# A nanobody against a TraR/DksA family regulator

How can a binder grip a surface that offers so few large hydrophobic side chains? This site on a TraR/DksA family transcriptional regulator from a Verrucomicrobiae bacterium combined a loop rich in glycine and cysteine with a helix bearing charged residues. Covering such polar groups strips away their water, a cost that new interactions must repay.

Target sequence: MTADTLQAYKQRLEAQLGEIRRAVSEHDQGLRDSHSTTVDFTGPDRASELEGLEVENRVLDSEENLIAKIEHALGRIDSGAYGLCEGCGEPIPEARLDAKPSVSLCVDCQSEKEAAEG

Starting nanobody (VHH): QVQLVETGGGLVQAGGSLRLSCAASGRTGGIYLMAWFRQAPGTEREFVALIYKRGKTNYADSVKGRFVISRDNDKNMAYLQMNSLKSEDTAIYYCGARTWGLGGGGPYGDEGYYWGQGTQVTVSS

Numbering is sequential along each chain and follows no antibody scheme. All structures and binding effects, however plausible, were computed rather than measured.

Initially, binder Tyr32, Tyr52 and Lys56 lay along the target's Gly87–Gly89 loop. Binder Arg54 formed salt bridges with target Asp108 and Glu112, while binder Trp100 spanned loop and helix.

## Where loop meets helix

Round 1 introduced Lys53→His + Gly106→Asp, in CDR2 and CDR3 respectively, where neither original residue had a steady target contact. The pair appeared beneficial to predicted binding and entered the working design. His53 hydrogen-bonded to the target's Gly87 backbone and to its Glu112, while Asp106 found no lasting partner. That bridge may have helped, although neither change was tested alone.

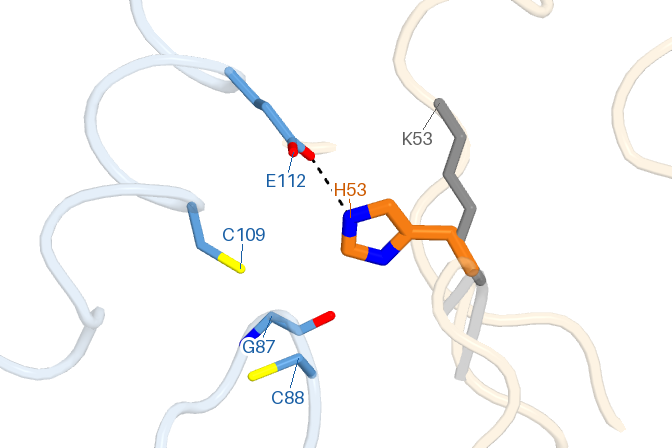
Lys53→His, with the old side chain gray, the new one orange, and target residues including Gly87 and Glu112 blue. The close-ups each come from a single predicted structure, whose polar contacts are dashed; the text follows the consensus of the predictions, so the two can differ.

Round 2 tried Tyr52→Leu + Trp100→Tyr. Tyr52 in CDR2 covered target Gly87, Cys88 and Gly89; Trp100 in CDR3 rested against target Gly87, Leu105, Cys109, Glu112 and Lys113. With both changes present, the binder's hold was predicted to loosen greatly, and they were dropped. No reliable binding arrangement emerged, perhaps because smaller side chains could not cover the same surface.

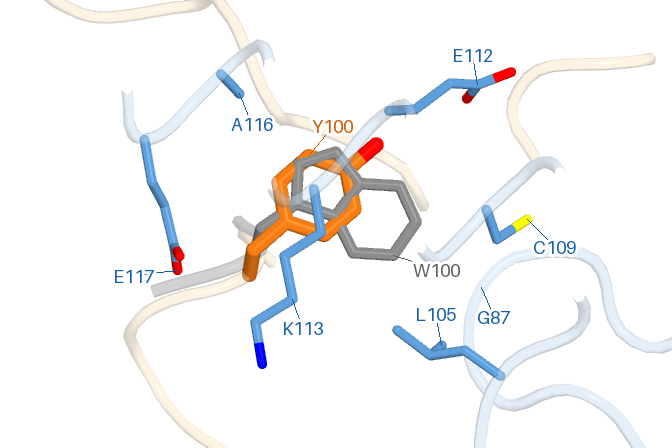
Trp100→Tyr, overlaid on the earlier pose near target Leu105, Cys109 and Lys113.

Round 3 made His53→Asn + Arg54→Met in CDR2. His53 bridged loop and helix, and Arg54 leaned on target Cys88 while pairing with target Glu112. When these were introduced, the modelled complex was much weaker. Asn53 kept no steady contact and Met54 only grazed arginine's partners. Losing the polar links probably outweighed a new hydrogen bond from the binder's Gly105 backbone to target Glu86.

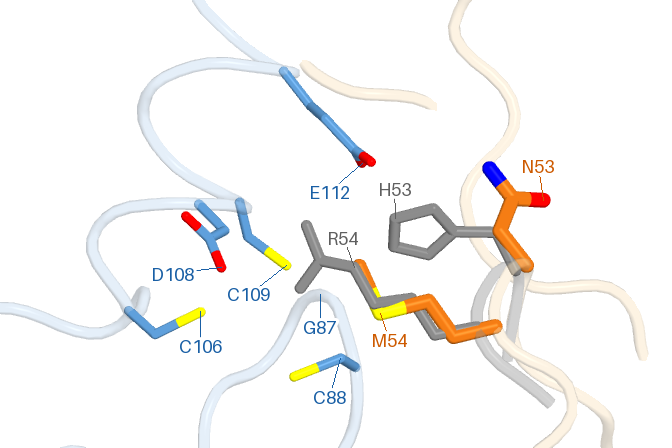
His53→Asn + Arg54→Met beside target Gly87, Cys88 and Glu112.

## CDR1 and CDR2 along the helix

Round 4 combined Arg27→Tyr + Arg54→Tyr. Arg27 in CDR1 brushed target Ala116, whereas Arg54 held the salt bridge to target Glu112. In this variant, predicted binding was far weaker than in the working design. The binder could not be placed with confidence; tyrosine's lack of positive charge at position 54 was a plausible cause.

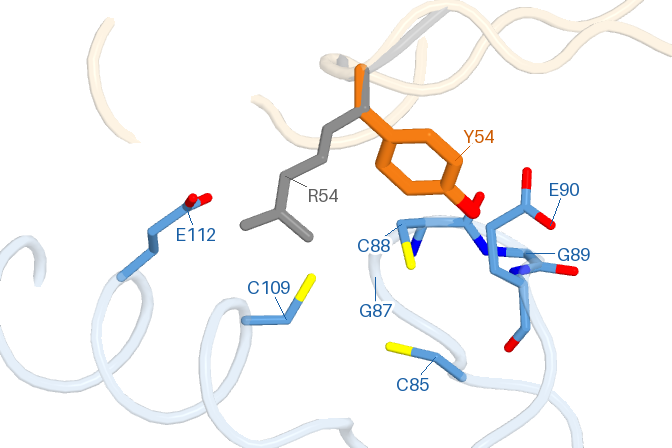
Arg54→Tyr, superimposed on the earlier pose near target Cys88 and Glu112.

Round 5 brought Gly30→Trp + Tyr32→Phe + Gly101→Pro. In CDR1, Gly30 skimmed target Ala116 and Tyr32 lay against target Gly87; in CDR3, Gly101 just reached target Glu117. The set appeared detrimental to computed binding. Phe32 met target Glu86 and Gly87, Pro101 had no steady partner, and Trp30 contacted much of the patch used by binder Trp100. The binder shifted: its Gly104 backbone gained a hydrogen bond to target Glu86, but His53 lost its hydrogen bonds and Trp100 left target Gly87. The tryptophans may have competed for the same surface.

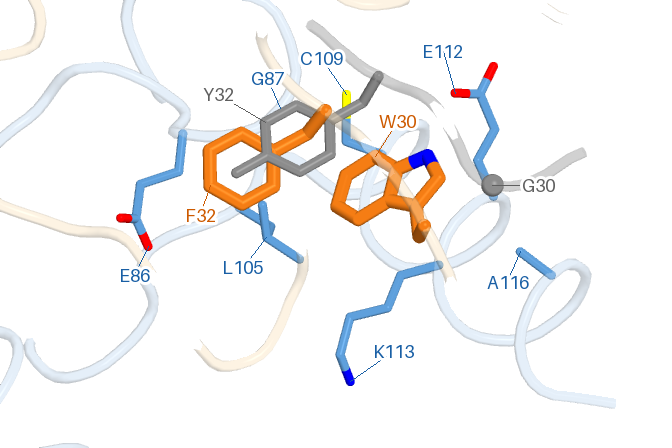
Gly30→Trp + Tyr32→Phe with target Glu86, Gly87, Leu105 and Ala116.

Round 6 tested His53→Lys + Arg54→Lys, replacing the CDR2 partners of target Glu112. With these present, the predicted hold stayed about the same, and the working design was retained. Lys53 made no steady contact, but Lys54 preserved the salt bridge and lay against target Cys88 and Cys109. Set beside round 3, this suggested that positive charge at position 54 mattered more than histidine at 53.

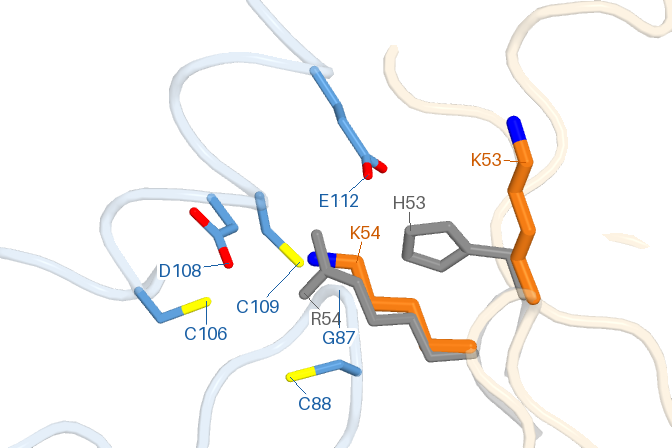
His53→Lys + Arg54→Lys near target Cys88, Cys109 and Glu112.

## The CDR3 edge

Round 7 introduced Gly101→Leu + Gly104→Asn, at glycines that only grazed target Glu117 and Glu86, respectively. When the pair was introduced, the modelled complex was tighter, and this became the working design. Leu101 settled against target Glu117. Asn104 hydrogen-bonded to target Glu86, Ser104 and Lys113 and packed against target Glu86 and Leu105. The binder's Gly105 backbone also bonded to target Glu86, although its Lys56 lost a hydrogen bond to the target's Gly89 backbone. An amide both donates and accepts hydrogen bonds, which likely suited this mixed patch, but leucine may have shared the credit.

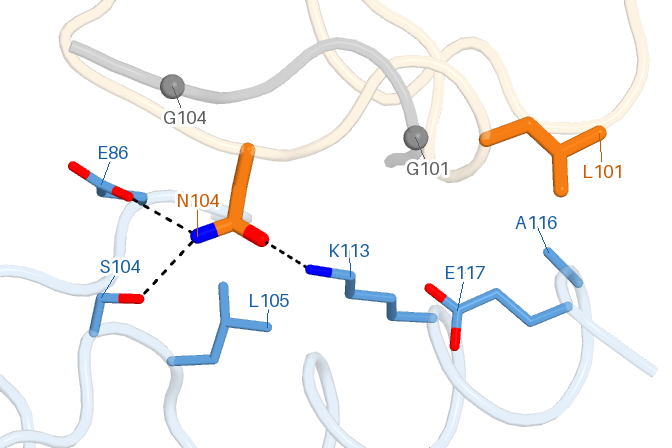
Gly101→Leu + Gly104→Asn among target Glu86, Ser104, Lys113 and Glu117.

Round 8 made Tyr52→Phe + Trp100→Phe + Asn104→Asp, altering the ring on the target loop, the ring spanning loop and helix, and the amide beside target Glu86. In this variant, predicted binding was far weaker than in the working design, with no dependable pose. A smaller ring at 100, or an acid facing a glutamate, could have been responsible.

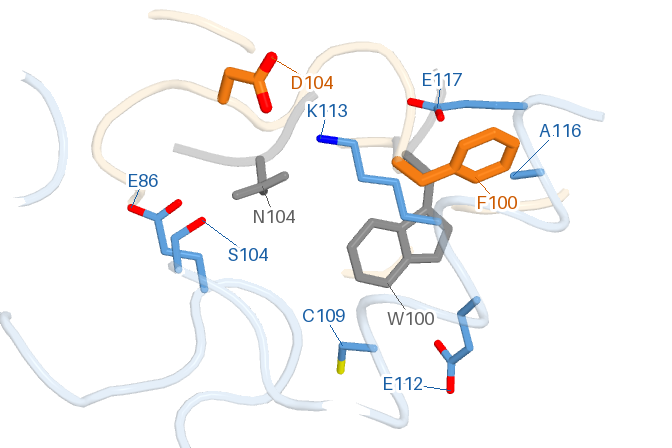
Trp100→Phe + Asn104→Asp, overlaid on the earlier pose near target Glu86, Glu112 and Lys113.

## Across the glycine-rich loop

Round 9 paired Tyr32→Trp + Lys56→Asp, at residues resting on target Gly87 and Gly89, respectively. The pair appeared strongly detrimental to predicted binding, and the binder's placement became uncertain. Tryptophan may have crowded the loop, or aspartate may have been repelled by nearby target Glu90.

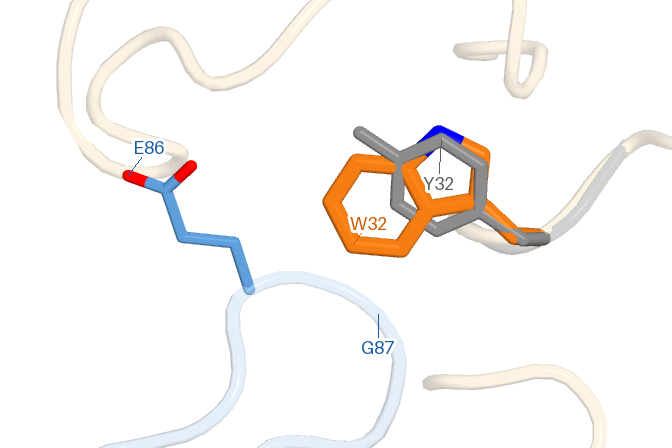
Tyr32→Trp, placed on the earlier pose beside target Glu86 and Gly87.

Round 10 tried Tyr52→Gln + Arg54→Tyr, replacing the ring over target Gly87–Gly89 and the charged partner of target Glu112. With both present, the hold was expected to loosen sharply. No trustworthy pose was found, plausibly because a flat packing surface and a salt bridge were removed together.

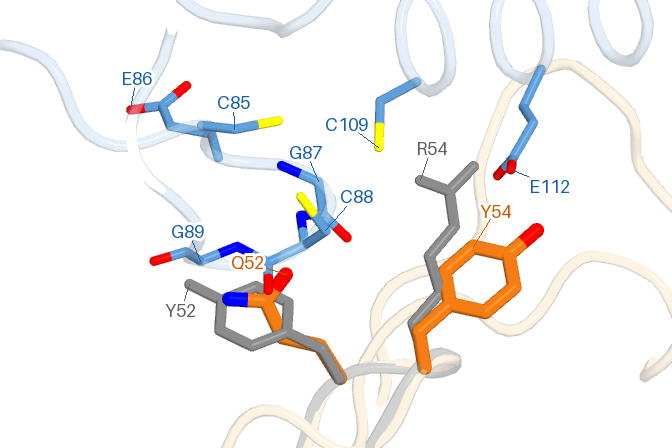
Tyr52→Gln + Arg54→Tyr, overlaid on the earlier pose near target Gly87, Cys88 and Glu112.

Round 11 combined Tyr52→Phe + Leu102→Gly + Tyr108→Glu. Tyr52 covered the target loop, while the two CDR3 residues had no lasting target contacts. When these were introduced, the computed complex was tighter, and all three joined the working design. Phe52 kept the same loop contacts, suggesting that the hydroxyl was dispensable, and Gly102 and Glu108 remained unengaged. Binder Pro107 took over from Asn104 in packing against target Glu86. These contacts did not clearly explain the gain.

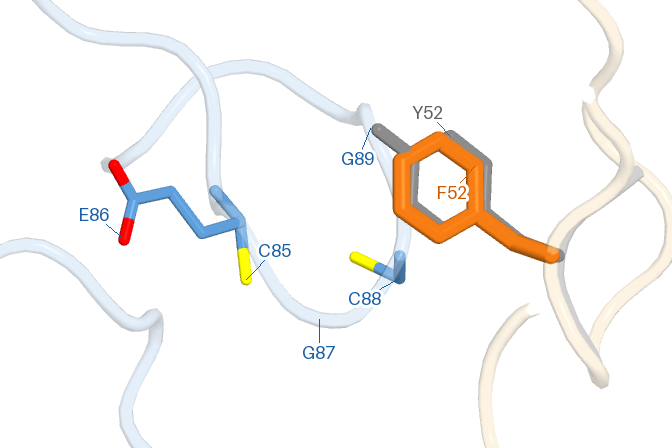
Tyr52→Phe against target Gly87, Cys88 and Gly89.

Round 12 made Tyr32→Trp + Phe52→Leu, at rings that both touched target Gly87. In this variant, modelled binding was much weaker than in the working design, and no convincing pose emerged. Each change had already appeared in another unfavorable combination. Excess bulk at 32 or loss of the flat face at 52 could explain this, but neither was isolated.

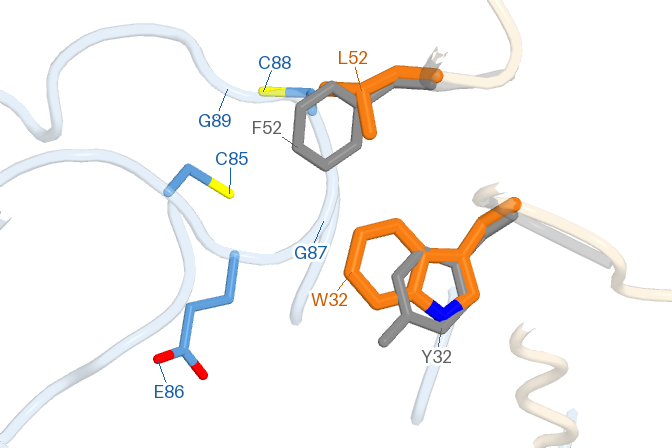
Tyr32→Trp + Phe52→Leu, superimposed on the earlier pose along target Cys85–Gly89.

## The acidic flanks and the loop between them

Round 13 tested Arg54→Lys + Lys56→Arg + Leu101→Phe. Arg54 paired with target Glu112, Lys56 touched target Gly89 and now paired with target Glu90, and Leu101 lay on target Glu117. The set appeared detrimental to predicted binding. Both salt bridges survived, Lys54 touched target Cys88, and Arg56 added a hydrogen bond to the target's Gly89 backbone. Phe101 met target Ala116 instead of Glu117. That move might have been costly, but the contacts offered no clear explanation.

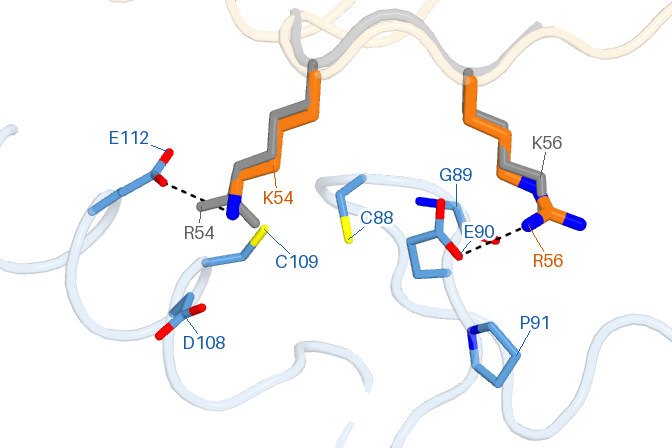
Arg54→Lys + Lys56→Arg with target Gly89, Glu90 and Glu112.

Round 14 introduced Tyr32→Arg + Leu101→Tyr, at residues contacting target Gly87 and Glu117, respectively. With the pair present, the predicted hold loosened greatly, leaving no reliable arrangement to inspect. Flexible, charged arginine may have replaced the ring poorly, or position 101 may have been ill suited to an aromatic group.

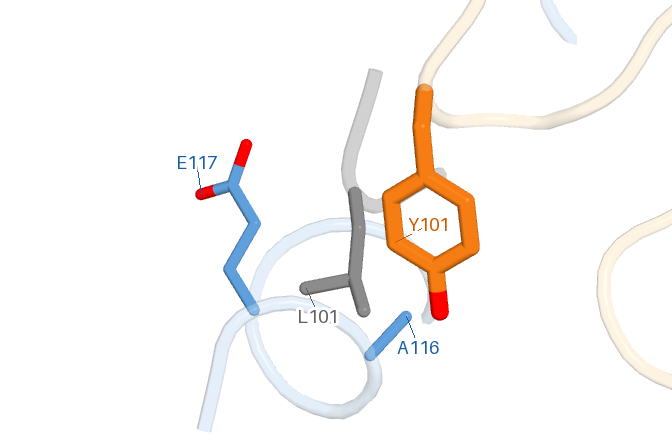
Leu101→Tyr beside target Ala116 and Glu117.

Round 15 brought Phe52→Ser + Arg54→Tyr + Gly105→Glu. Phe52 covered the target loop, Arg54 paired with target Glu112, and the Gly105 backbone bonded to target Glu86. When these were introduced, the modelled complex was far weaker and its geometry uncertain. Lost packing, a lost salt bridge and repulsion between glutamates were all possible contributors.

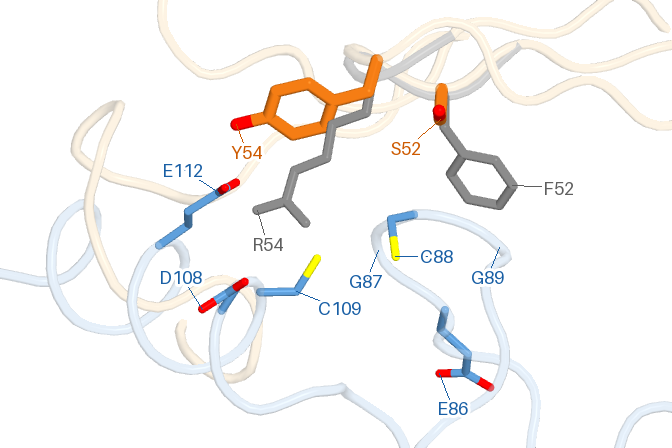
Phe52→Ser + Arg54→Tyr, overlaid on the earlier pose near target Gly87, Cys88 and Glu112.

Round 16 tried Phe52→Arg + Leu101→Ser, replacing side chains that rested on target Gly87–Gly89 and Glu117. In this variant, predicted binding was far weaker than in the working design. No pose could be trusted, perhaps because both nonpolar packing surfaces had given way to polar groups.

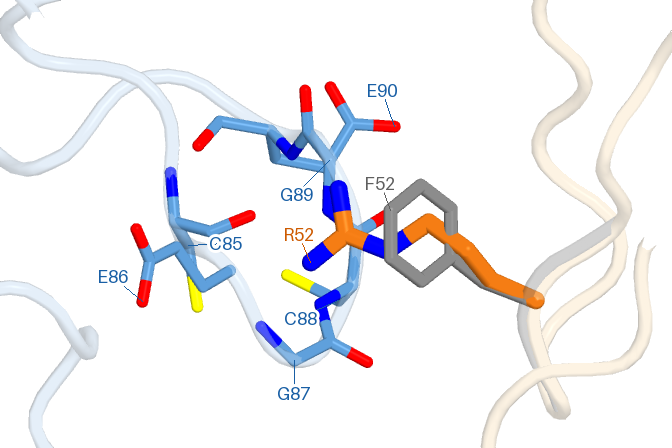
Phe52→Arg, placed on the earlier pose along target Cys85–Glu90.

## The whole interface

The best design came from round 11 and was predicted to bind far better than the starting nanobody. It carried Tyr52→Phe + Lys53→His + Gly101→Leu + Leu102→Gly + Gly104→Asn + Gly106→Asp + Tyr108→Glu.

Final sequence: QVQLVETGGGLVQAGGSLRLSCAASGRTGGIYLMAWFRQAPGTEREFVALIFHRGKTNYADSVKGRFVISRDNDKNMAYLQMNSLKSEDTAIYYCGARTWLGGNGDPEGDEGYYWGQGTQVTVSS

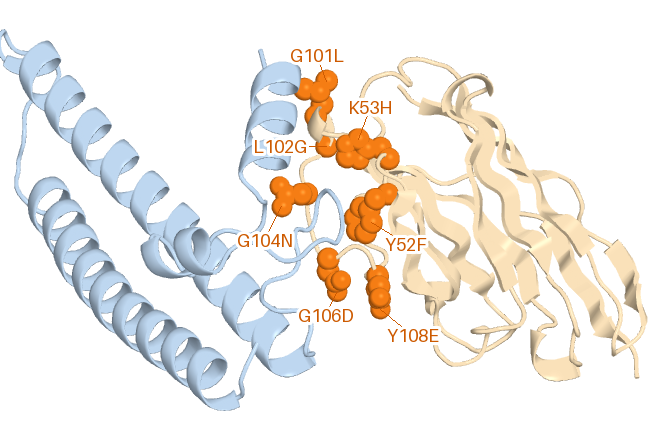
The final complex, with the target pale blue, the binder pale orange, and side chains that differ from the start as orange spheres.

The predictions favored flat rings against the target's glycine-rich loop: binder Tyr32, phenylalanine or tyrosine at 52, and Trp100 reaching across to the helix. They favored a positive side chain at binder position 54 for target Glu112, with Lys56 near target Glu90. Binder His53 linked loop and helix, though it seemed replaceable when both 53 and 54 were lysine. In CDR3, the preferred combination placed Leu101 against target Glu117 and gathered the neutral amide of Asn104, the Gly105 backbone and Pro107 around target Glu86.

Because changes always came in groups, the warnings about single positions remained inferences. The predictions disfavored binders with a nonaromatic residue at 52, an uncharged one at 54 or a smaller ring at 100. They also argued against tryptophan at 30 or 32, arginine at 32, trading Leu101 for an aromatic residue or serine, and acids at 56, 104 or 105, close to the target's own glutamates.